Fitting a nanobody to a DUF1311 domain-containing protein

How does a binder grip a surface where methionines, valines and a tryptophan lie among glycines and acidic residues? Nonpolar patches need close-fitting partners, while carboxylates are costly to cover without a hydrogen bond or countercharge. This largely helical site belongs to a DUF1311 domain-containing protein from Alphaproteobacteria, and the binder is a 121-residue nanobody. All structures here are computed, and every verdict on binding is a prediction from a modelled interface, not a measurement.

Target: MKRLAFLIAAMLATVTVAHAQQIPRYDAAAYCRQISDTGGGSAVVYNGCMDMEQNAYNKRKPQWPSLPAKTRAYCDSLARMGGGGSYTVLDGCIDMEIGAVGSTPALALEWQGTYL

Starting nanobody: QVQLVESGGGLVQAGGSLRLSCTASGYTSSIVLMAWYRQAPGKERELVAAIFSYGYTAYADSVKGRFTISRDNTKNTVSLQMDSLKPEDTAVYYCNAITFSLRILEFGAFWGQGTQVTVSS

Predicted structure:
């Protein structure tokens, strides 16, 4: 009884740590297809969306393990709200949470309207 | 309810320039991107240019180097600068916004009424 409960707890703790150390895996193609299809079905919009997703992934993958756990959990949750998940949303959330200031994050947030 | 209003269309000589403007009004959710589409008579509507919420821009190959999509200093307004206009650029130009609602977790699309651009040779 005690040894089985300890092994289960150790397994759950190990899985939790591994997930926190890896950037989340999103279906960015599904996210970008949904954006393209919601509009005019343009391949140009889809490809632009995928380029943004790739750039955001490349930027945040090496930084992910060093982010605060609260930031990782909150921003992952926010990034998944739009279907298959978005690294662009993840990136913007991380910028806001770590206090990055400058023209780019402020410009990106102007359009959300619901920033509050 | 989001309303999009285009302005700046008209008649121009080939090689000339026009600037279109699109202003969003009403309650705005998170705007994911704004775009310009165009439709010539007898053709399907096609993407001209898009600007994403983080400033990334994308263009149709037929307009690269001639057209520039941008935000002005006013929130919820985008512009399309159209230079070196050709007769084949003649079309109705439509502003488009893709939004995401956090309340219902759904994407939405909004379209302007369209503005005519005519390029004479």
């Amino acid at each position: 009884m005690k040894r089985l409960a300890f092994l289960i707890a150790a397994m759950l703790a190990t899985v939790t740590v591994a997930h926190a150390q890896q950037i989340p895996r999103y279906d960015a193609a599904a996210y970008c297809r949904q954006i393209s299809d919601t509009g005019g079905g343009s391949a140009v919009v889809y490809n632009g969306c995928m380029d943004m997703e790739q750039n955001a992934y490349n930027k945040r993958k090496p930084q992910w393990p060093s982010l605060p756990a609260k930031t990782r959990a909150y921003c992952d949750s926010l990034a998944r709200m739009g279907g298959g998940g978005s690294y662009t949303v993840l990136d913007g959330c991380i910028d806001m949470e770590i206090g990055a200031v400058g023209s780019t994050p402020a410009l990106a947030l102007e359009w959300q309207g619901t920033y509050l | 309810q989001v309303q999009l209003v285009e302005s700046g269309g008209g008649l121009v000589q080939a090689g000339g320039s026009l600037r279109l403007s699109c202003t969003a009004s009403g309650y705005t959710s998170s705007i994911v991107l704004m775009a310009w589409y165009r439709q010539a008579p007898g053709k399907e509507r096609e993407l001209v240019a898009a600007i994403f919420s983080y400033g990334y821009t994308a263009y149709a190959d037929s307009v690269k180097g001639r057209f520039t999509i941008s935000r002005d200093n006013t929130k919820n307004t985008v512009s399309l600068q159209m230079d070196s206009l050709k007769p084949e650029d003649t079309a109705v130009y439509y502003c488009n916004a893709i939004t995401f609602s956090l309340r219902i977790l759904e994407f939405g699309a909004f379209w302007g009424q369209g503005t005519q651009v005519t390029v004479s040779s």

Numbering is sequential along each chain, not by an antibody scheme. Mutations are always in the nanobody, whose binding loops are CDR1, CDR2 and CDR3. Each variant is made from and compared with the incumbent, the best design so far.

1. Q: What follows from mutating serine 53 to glycine, tyrosine 59 to asparagine and phenylalanine 107 to valine? A: Predicted affinity falls sharply, and no reliable pose emerges. In the incumbent, Ser53 lies against target Trp111, Tyr59 grazes target Val44, and Phe107 in CDR3 spreads across target Tyr31, Gln34, Ile35, Thr38 and Gly82. Valine probably cannot span that patch, though the blame cannot be divided.

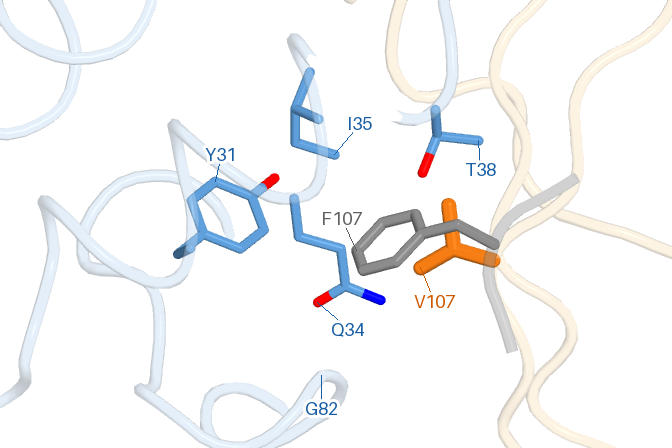
Phenylalanine 107 to valine near target Tyr31, Ile35 and Thr38, with the old side chain gray, the new one orange and target residues blue. The close-ups each come from a single predicted structure, whose polar contacts are dashed; the discussion ignores those that don't recur across predictions.

2. Q: How does the design fare with isoleucine 31 to valine, phenylalanine 52 to tyrosine and tyrosine 56 to tryptophan? A: It is a far poorer predicted binder, with no dependable placement. Ile31 normally touches target Trp111. In CDR2, Phe52 covers target Val45, Gly48, Cys49 and Met52, while Tyr56 meets Gly48 and Met52 and hydrogen-bonds to Asp51. Enlarging both rings may crowd this helix.

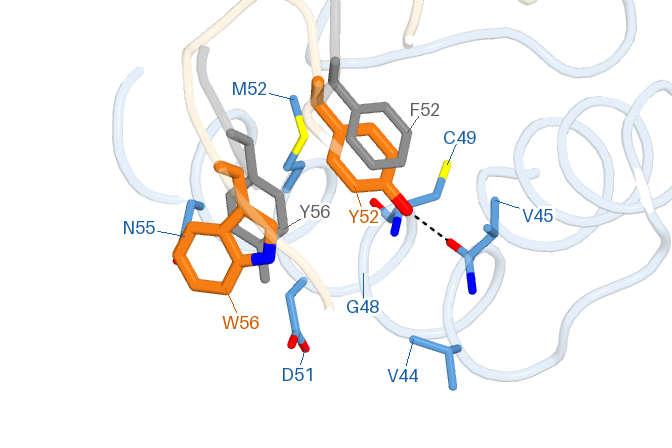
Phenylalanine 52 to tyrosine and tyrosine 56 to tryptophan, near target Val45, Gly48, Asp51 and Met52.

3. Q: What does tyrosine 56 to phenylalanine do alone? A: It is predicted to be very harmful, leaving the pose uncertain. Only a hydroxyl is removed, and phenylalanine could in principle still pack on target Gly48 and Met52. The likely loss is the hydrogen bond to target Asp51, which would leave a carboxylate beside a nonpolar ring.

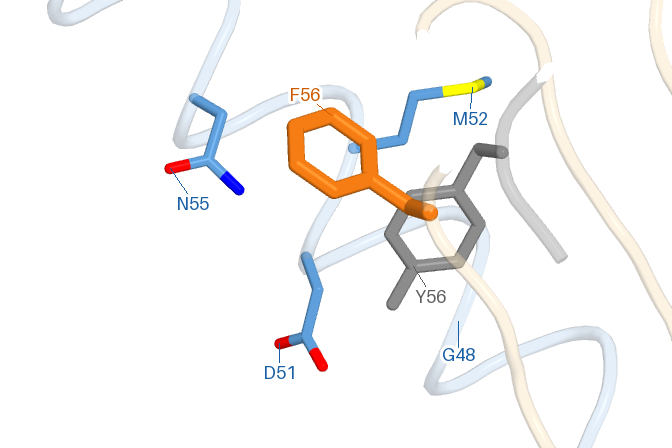
Tyrosine 56 to phenylalanine, near target Gly48, Asp51 and Met52.

4. Q: What about isoleucine 31 to tyrosine, tyrosine 54 to lysine and phenylalanine 107 to glutamate? A: This variant scores far below the incumbent and has no convincing pose. It alters the contact of Ile31 with target Trp111 and that of Tyr54 with target Met52, Thr88 and Gly92. It also puts a charge where Phe107 covers target Tyr31 and Ile35, a plausible but unproven culprit.

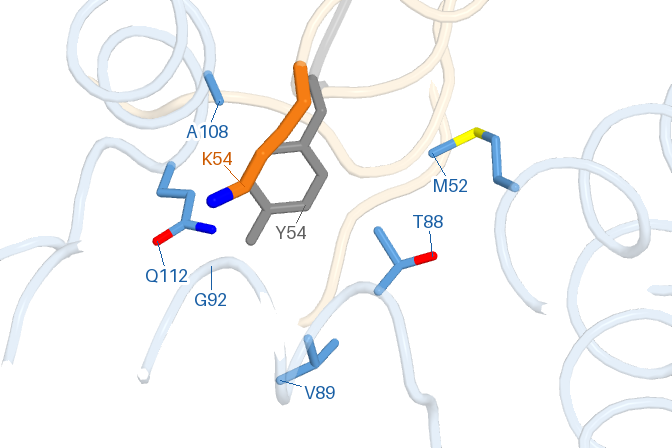
Tyrosine 54 to lysine, overlaid on the earlier pose, near target Met52, Thr88 and Gly92.

5. Q: Where do tyrosine 54 to asparagine, tyrosine 59 to valine and alanine 109 to leucine leave the design? A: Predicted affinity drops steeply, and the complex cannot be modelled with confidence. Asparagine offers less surface than Tyr54 to target Met52 and Thr88, and leucine needs more room than Ala109 against target Thr38. Tyr59 has little contact to lose. No single cause is isolated.

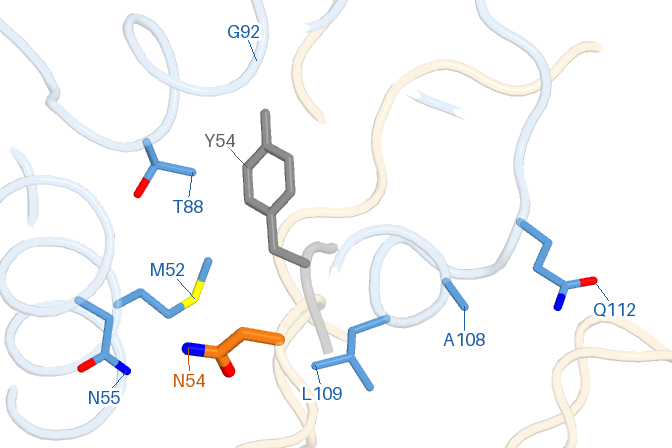
Tyrosine 54 to asparagine, near target Met52, Thr88 and Gly92.

6. Q: What is the effect of tyrosine 27 to phenylalanine, isoleucine 98 to leucine and alanine 109 to isoleucine? A: The set is predicted to be very harmful, and no trustworthy pose results. Tyr27 makes no lasting contact, but in CDR3 Ile98 rests on target Thr38 and Gly39, and Ala109 also meets Thr38. Changing branching and bulk together may spoil a close fit.

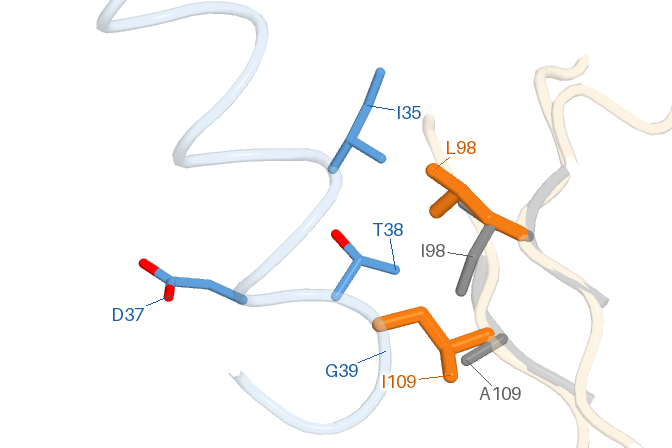
Isoleucine 98 to leucine and alanine 109 to isoleucine, overlaid on the earlier pose, near target Ile35, Thr38 and Gly39.

7. Q: What does tyrosine 54 to lysine do alone? A: Predicted affinity rises, and this variant becomes the incumbent. The CDR2 residue gives up packing on target Met52 and Gly92, keeps Thr88, and forms a salt bridge with Asp91. A long, positive side chain seems to suit this acidic edge. The result in variant 4 therefore probably owes more to the accompanying mutations.

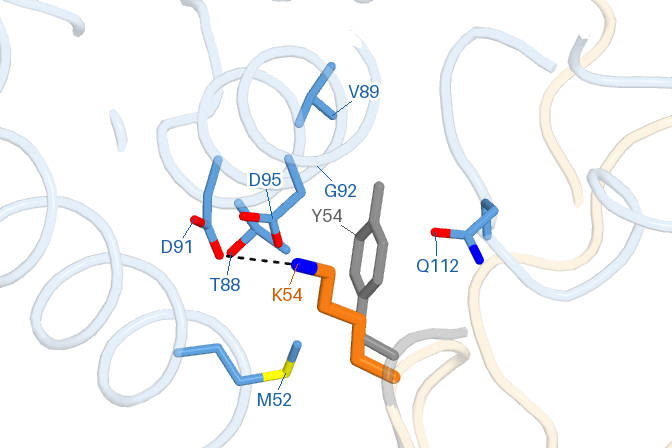
Tyrosine 54 to lysine, near target Thr88, Asp91 and Asp95.

8. Q: How do serine 53 to threonine and glycine 108 to threonine compare? A: The pair is predicted to be helpful, and both are carried forward. Residue 53 trades packing and a backbone hydrogen bond at target Trp111 for packing on Gly113 and Thr114. Residue 108 only brushes target Thr38, before and after. Elsewhere, nanobody Tyr37 moves its backbone hydrogen bond from target Gly40 to Gly39, Leu105 leaves target Met81, and Lys54 nears the like-charged target Lys59. These mixed changes do not clearly explain the gain.

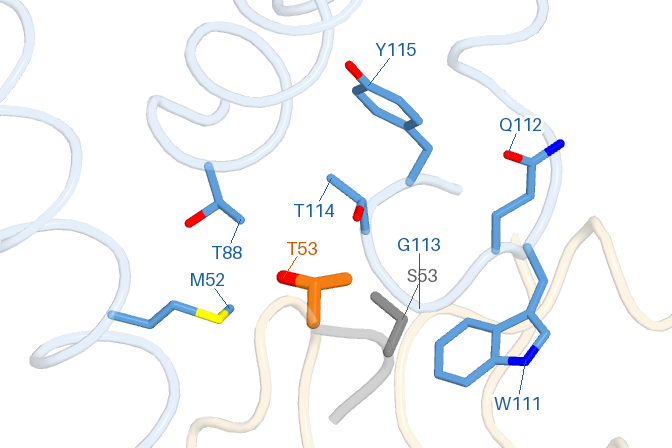
Serine 53 to threonine, near target Trp111, Gly113 and Thr114.

9. Q: What comes of serine 29 to tyrosine, phenylalanine 52 to isoleucine and tyrosine 56 to leucine? A: The variant scores far below the incumbent, without a settled pose. Ser29 has no steady partner. Phe52 covers the target helix from Val45 to Met52, and Tyr56 in this incumbent lies on target Met52 and Asn55. Branched aliphatic groups may be poor substitutes for these flat rings.

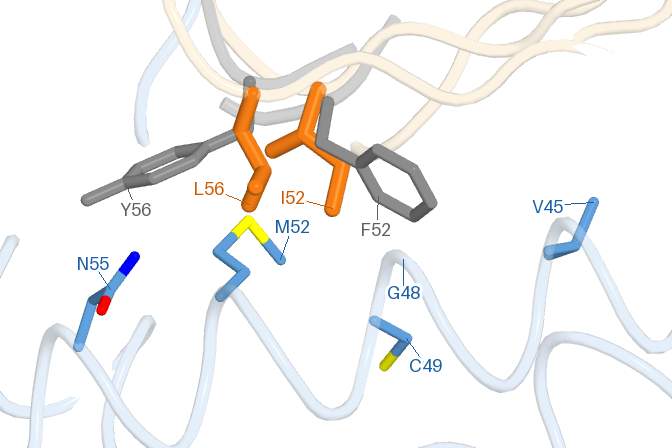
Phenylalanine 52 to isoleucine and tyrosine 56 to leucine, overlaid on the earlier pose, near target Val45, Met52 and Asn55.

10. Q: What happens with alanine 50 to valine, threonine 53 to glycine and leucine 102 to proline? A: This is a better predicted binder and takes over as incumbent. Val50 packs against target Val45, which alanine only grazed. Gly53 gives up target Gly113 and Thr114 and just skims Trp111. In CDR3, Pro102 settles on target Met81, which leucine hardly reached. Nanobody Leu105 also returns to Met81, and Ser30 gains target Gln112. Closer nonpolar packing may be responsible, but the credit belongs to the set.

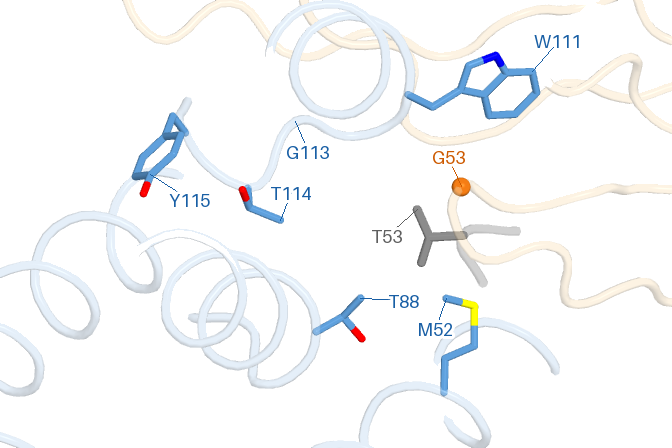
Threonine 53 to glycine, near target Trp111, Gly113 and Thr114.

11. Q: What does serine 30 to glycine do in CDR1? A: It is predicted to be harmless but brings no clear gain, so the incumbent stays. The contact with target Gln112 disappears, which suggests that it contributes little.

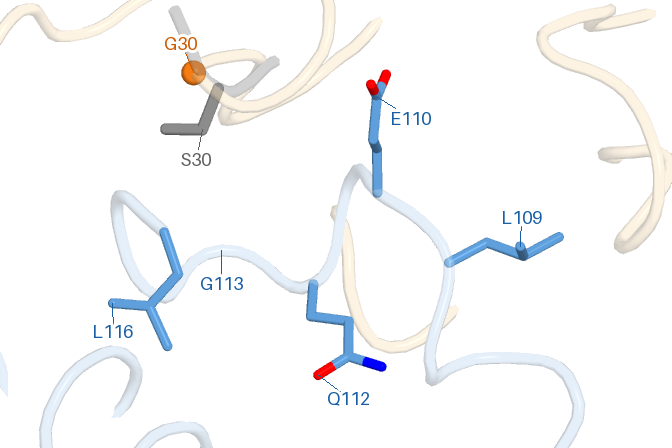
Serine 30 to glycine, near target Glu110, Gln112 and Gly113.

12. Q: How does the design respond to phenylalanine 52 to valine, tyrosine 56 to leucine and proline 102 to methionine? A: Predicted affinity falls a long way, and the pose becomes unreliable. Both CDR2 rings over target Gly48 and Met52 are removed, along with the hydroxyl that bonds to Asp51. The proline against target Met81 goes too, so several losses may add up.

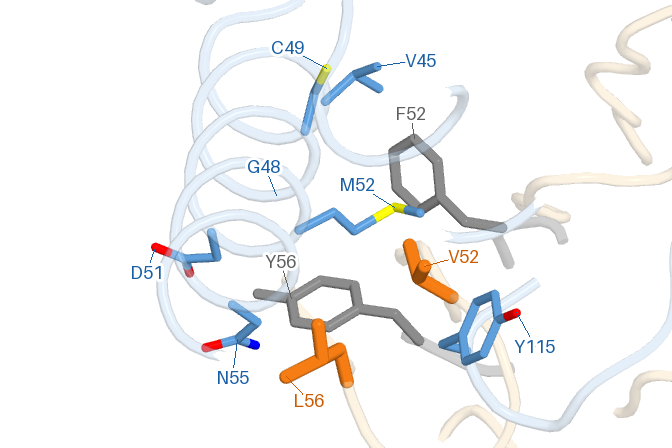
Phenylalanine 52 to valine and tyrosine 56 to leucine, near target Gly48, Asp51 and Met52.

13. Q: What does phenylalanine 52 to valine do alone? A: It too gives a far poorer predicted binder with no credible pose. Target Gly48 has no side chain, so it presumably leaves a hollow among Val45, Cys49 and Met52 that a phenyl ring fills and valine cannot. This mutation would suffice to account for variant 12.

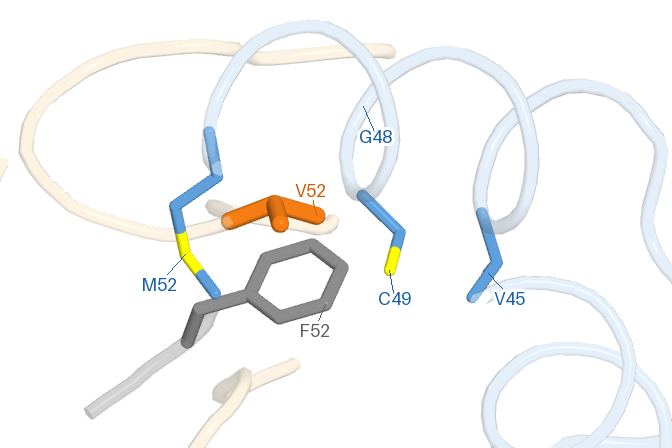
Phenylalanine 52 to valine, near target Val45, Gly48, Cys49 and Met52.

14. Q: What about threonine 108 to serine in CDR3? A: Predicted affinity is essentially unchanged, and threonine is retained. Either residue makes only glancing contact with target Thr38, so the extra methyl group appears to matter little.

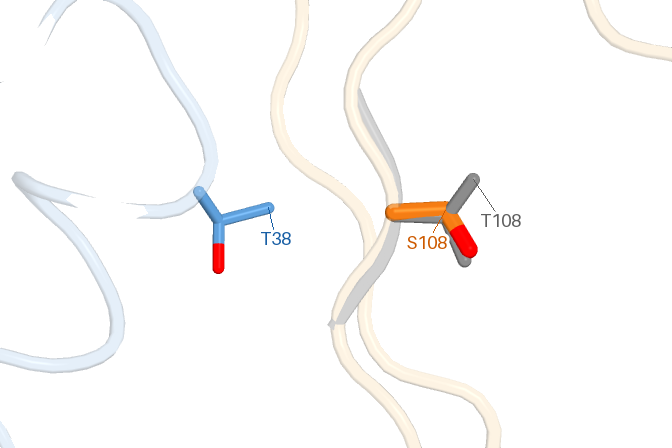
Threonine 108 to serine, near target Thr38.

15. Q: What results from serine 30 to glycine together with glycine 55 to asparagine? A: The variant scores below the incumbent. Residue 30 again loses target Gln112, and residue 55 has no steady contact in either form. However, neighbouring Lys54 loses a salt bridge to target Asp95, and Pro102 leaves target Met81. Since Gly30 alone is neutral, Asn55 is the likelier cause, perhaps because the CDR2 turn relies on glycine's backbone freedom.

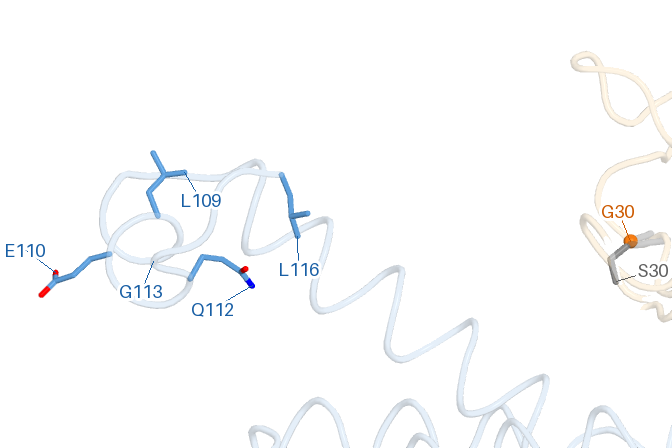
Serine 30 to glycine, near target Glu110, Gln112 and Gly113.

16. Q: How do isoleucine 31 to lysine, tyrosine 56 to histidine and alanine 109 to leucine fare? A: Together they are predicted to be very harmful. His56 keeps target Gly48 and Met52 but loses Asp51 and its hydrogen bond. Lys31 and Leu109 retain only faint contact with target Trp111 and Thr38, respectively. Nanobody Ser30 and Pro102 shift from their partners to target Tyr115, and Val50 leaves target Val45. The loosening is too widespread to assign to one mutation.

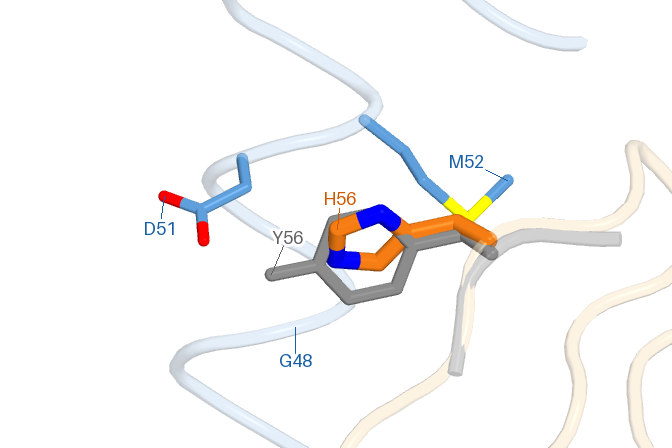
Tyrosine 56 to histidine, near target Gly48, Asp51 and Met52.

17. Q: What follows from isoleucine 98 to tryptophan, leucine 105 to isoleucine and phenylalanine 107 to serine? A: Predicted affinity plunges, and no pose is well supported. Tryptophan may be too large where Ile98 meets target Ile35, Thr38 and Gly39, and serine too small and polar for the broad patch under Phe107. The side chain against target Met81 is also reshaped at position 105.

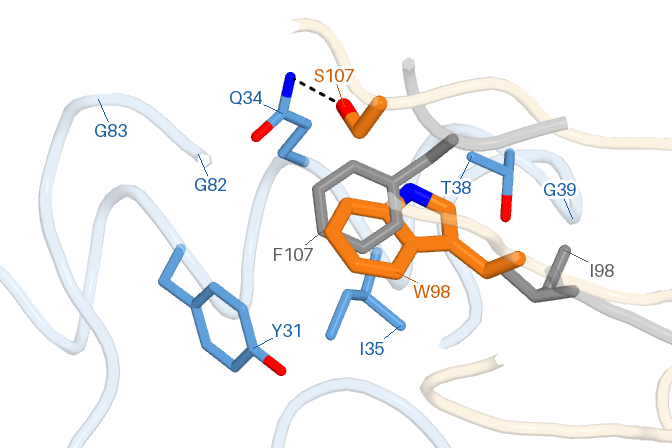
Isoleucine 98 to tryptophan and phenylalanine 107 to serine, near target Tyr31, Ile35, Thr38 and Gly39.

18. Q: What do valine 32 to proline and isoleucine 98 to valine do? A: They yield a far poorer predicted binder whose placement is uncertain. Both original residues pack on target Ile35. Proline may distort CDR1, while valine shortens the reach of position 98 toward target Ile35, Thr38 and Gly39. Either could be responsible.

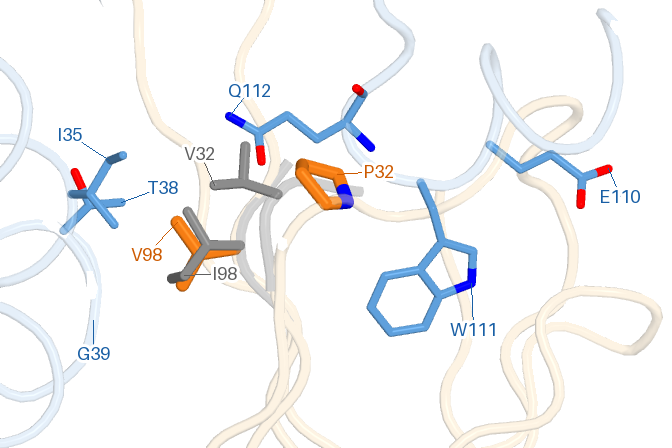
Valine 32 to proline and isoleucine 98 to valine, overlaid on the earlier pose, near target Ile35, Thr38 and Gly39.

The best design overall is variant 10, a far better predicted binder than the start, with a confidently modelled interface. It differs from the start by carrying Val50, Gly53, Lys54, Pro102 and Thr108.

Final nanobody: QVQLVESGGGLVQAGGSLRLSCTASGYTSSIVLMAWYRQAPGKERELVAVIFGKGYTAYADSVKGRFTISRDNTKNTVSLQMDSLKPEDTAVYYCNAITFSPRILEFTAFWGQGTQVTVSS

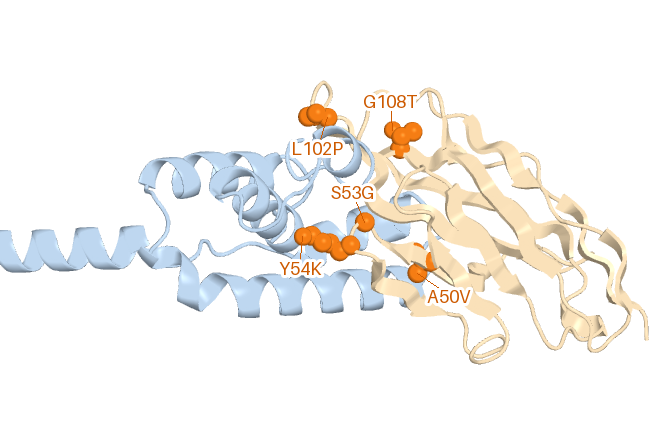
The final complex, with the target pale blue, the nanobody pale orange and side chains that differ from the start as orange spheres.

What does this target want? The clearest predictions concern CDR2. They favor phenylalanine at 52 over the target helix around Gly48, tyrosine at 56 with its hydroxyl available to target Asp51, and lysine at 54 facing target Asp91 and Asp95. Glycine appears preferable at 55.

The remaining interface is mostly nonpolar, and the evidence for it comes from combined mutations and modelled contacts. The predictions favor keeping Phe107, Ile98, Val32 and a small Ala109 around target Ile35 and Thr38. Phe100, Pro102 and Leu105 cover target Met81, while Leu47 and Val50 meet target Val45. Ile31, Met34, Arg71 and Val78 surround target Trp111. Positions 30 and 108 tolerate the smaller residues tried, and the most favorable designs accommodate a small residue at 53.

The predictions argue against shrinking the ring at 52 or removing the hydroxyl at 56. Less certainly, they disfavor small or charged residues at 107, reshaping Ile98, replacing Ile31 and adding bulk at 109.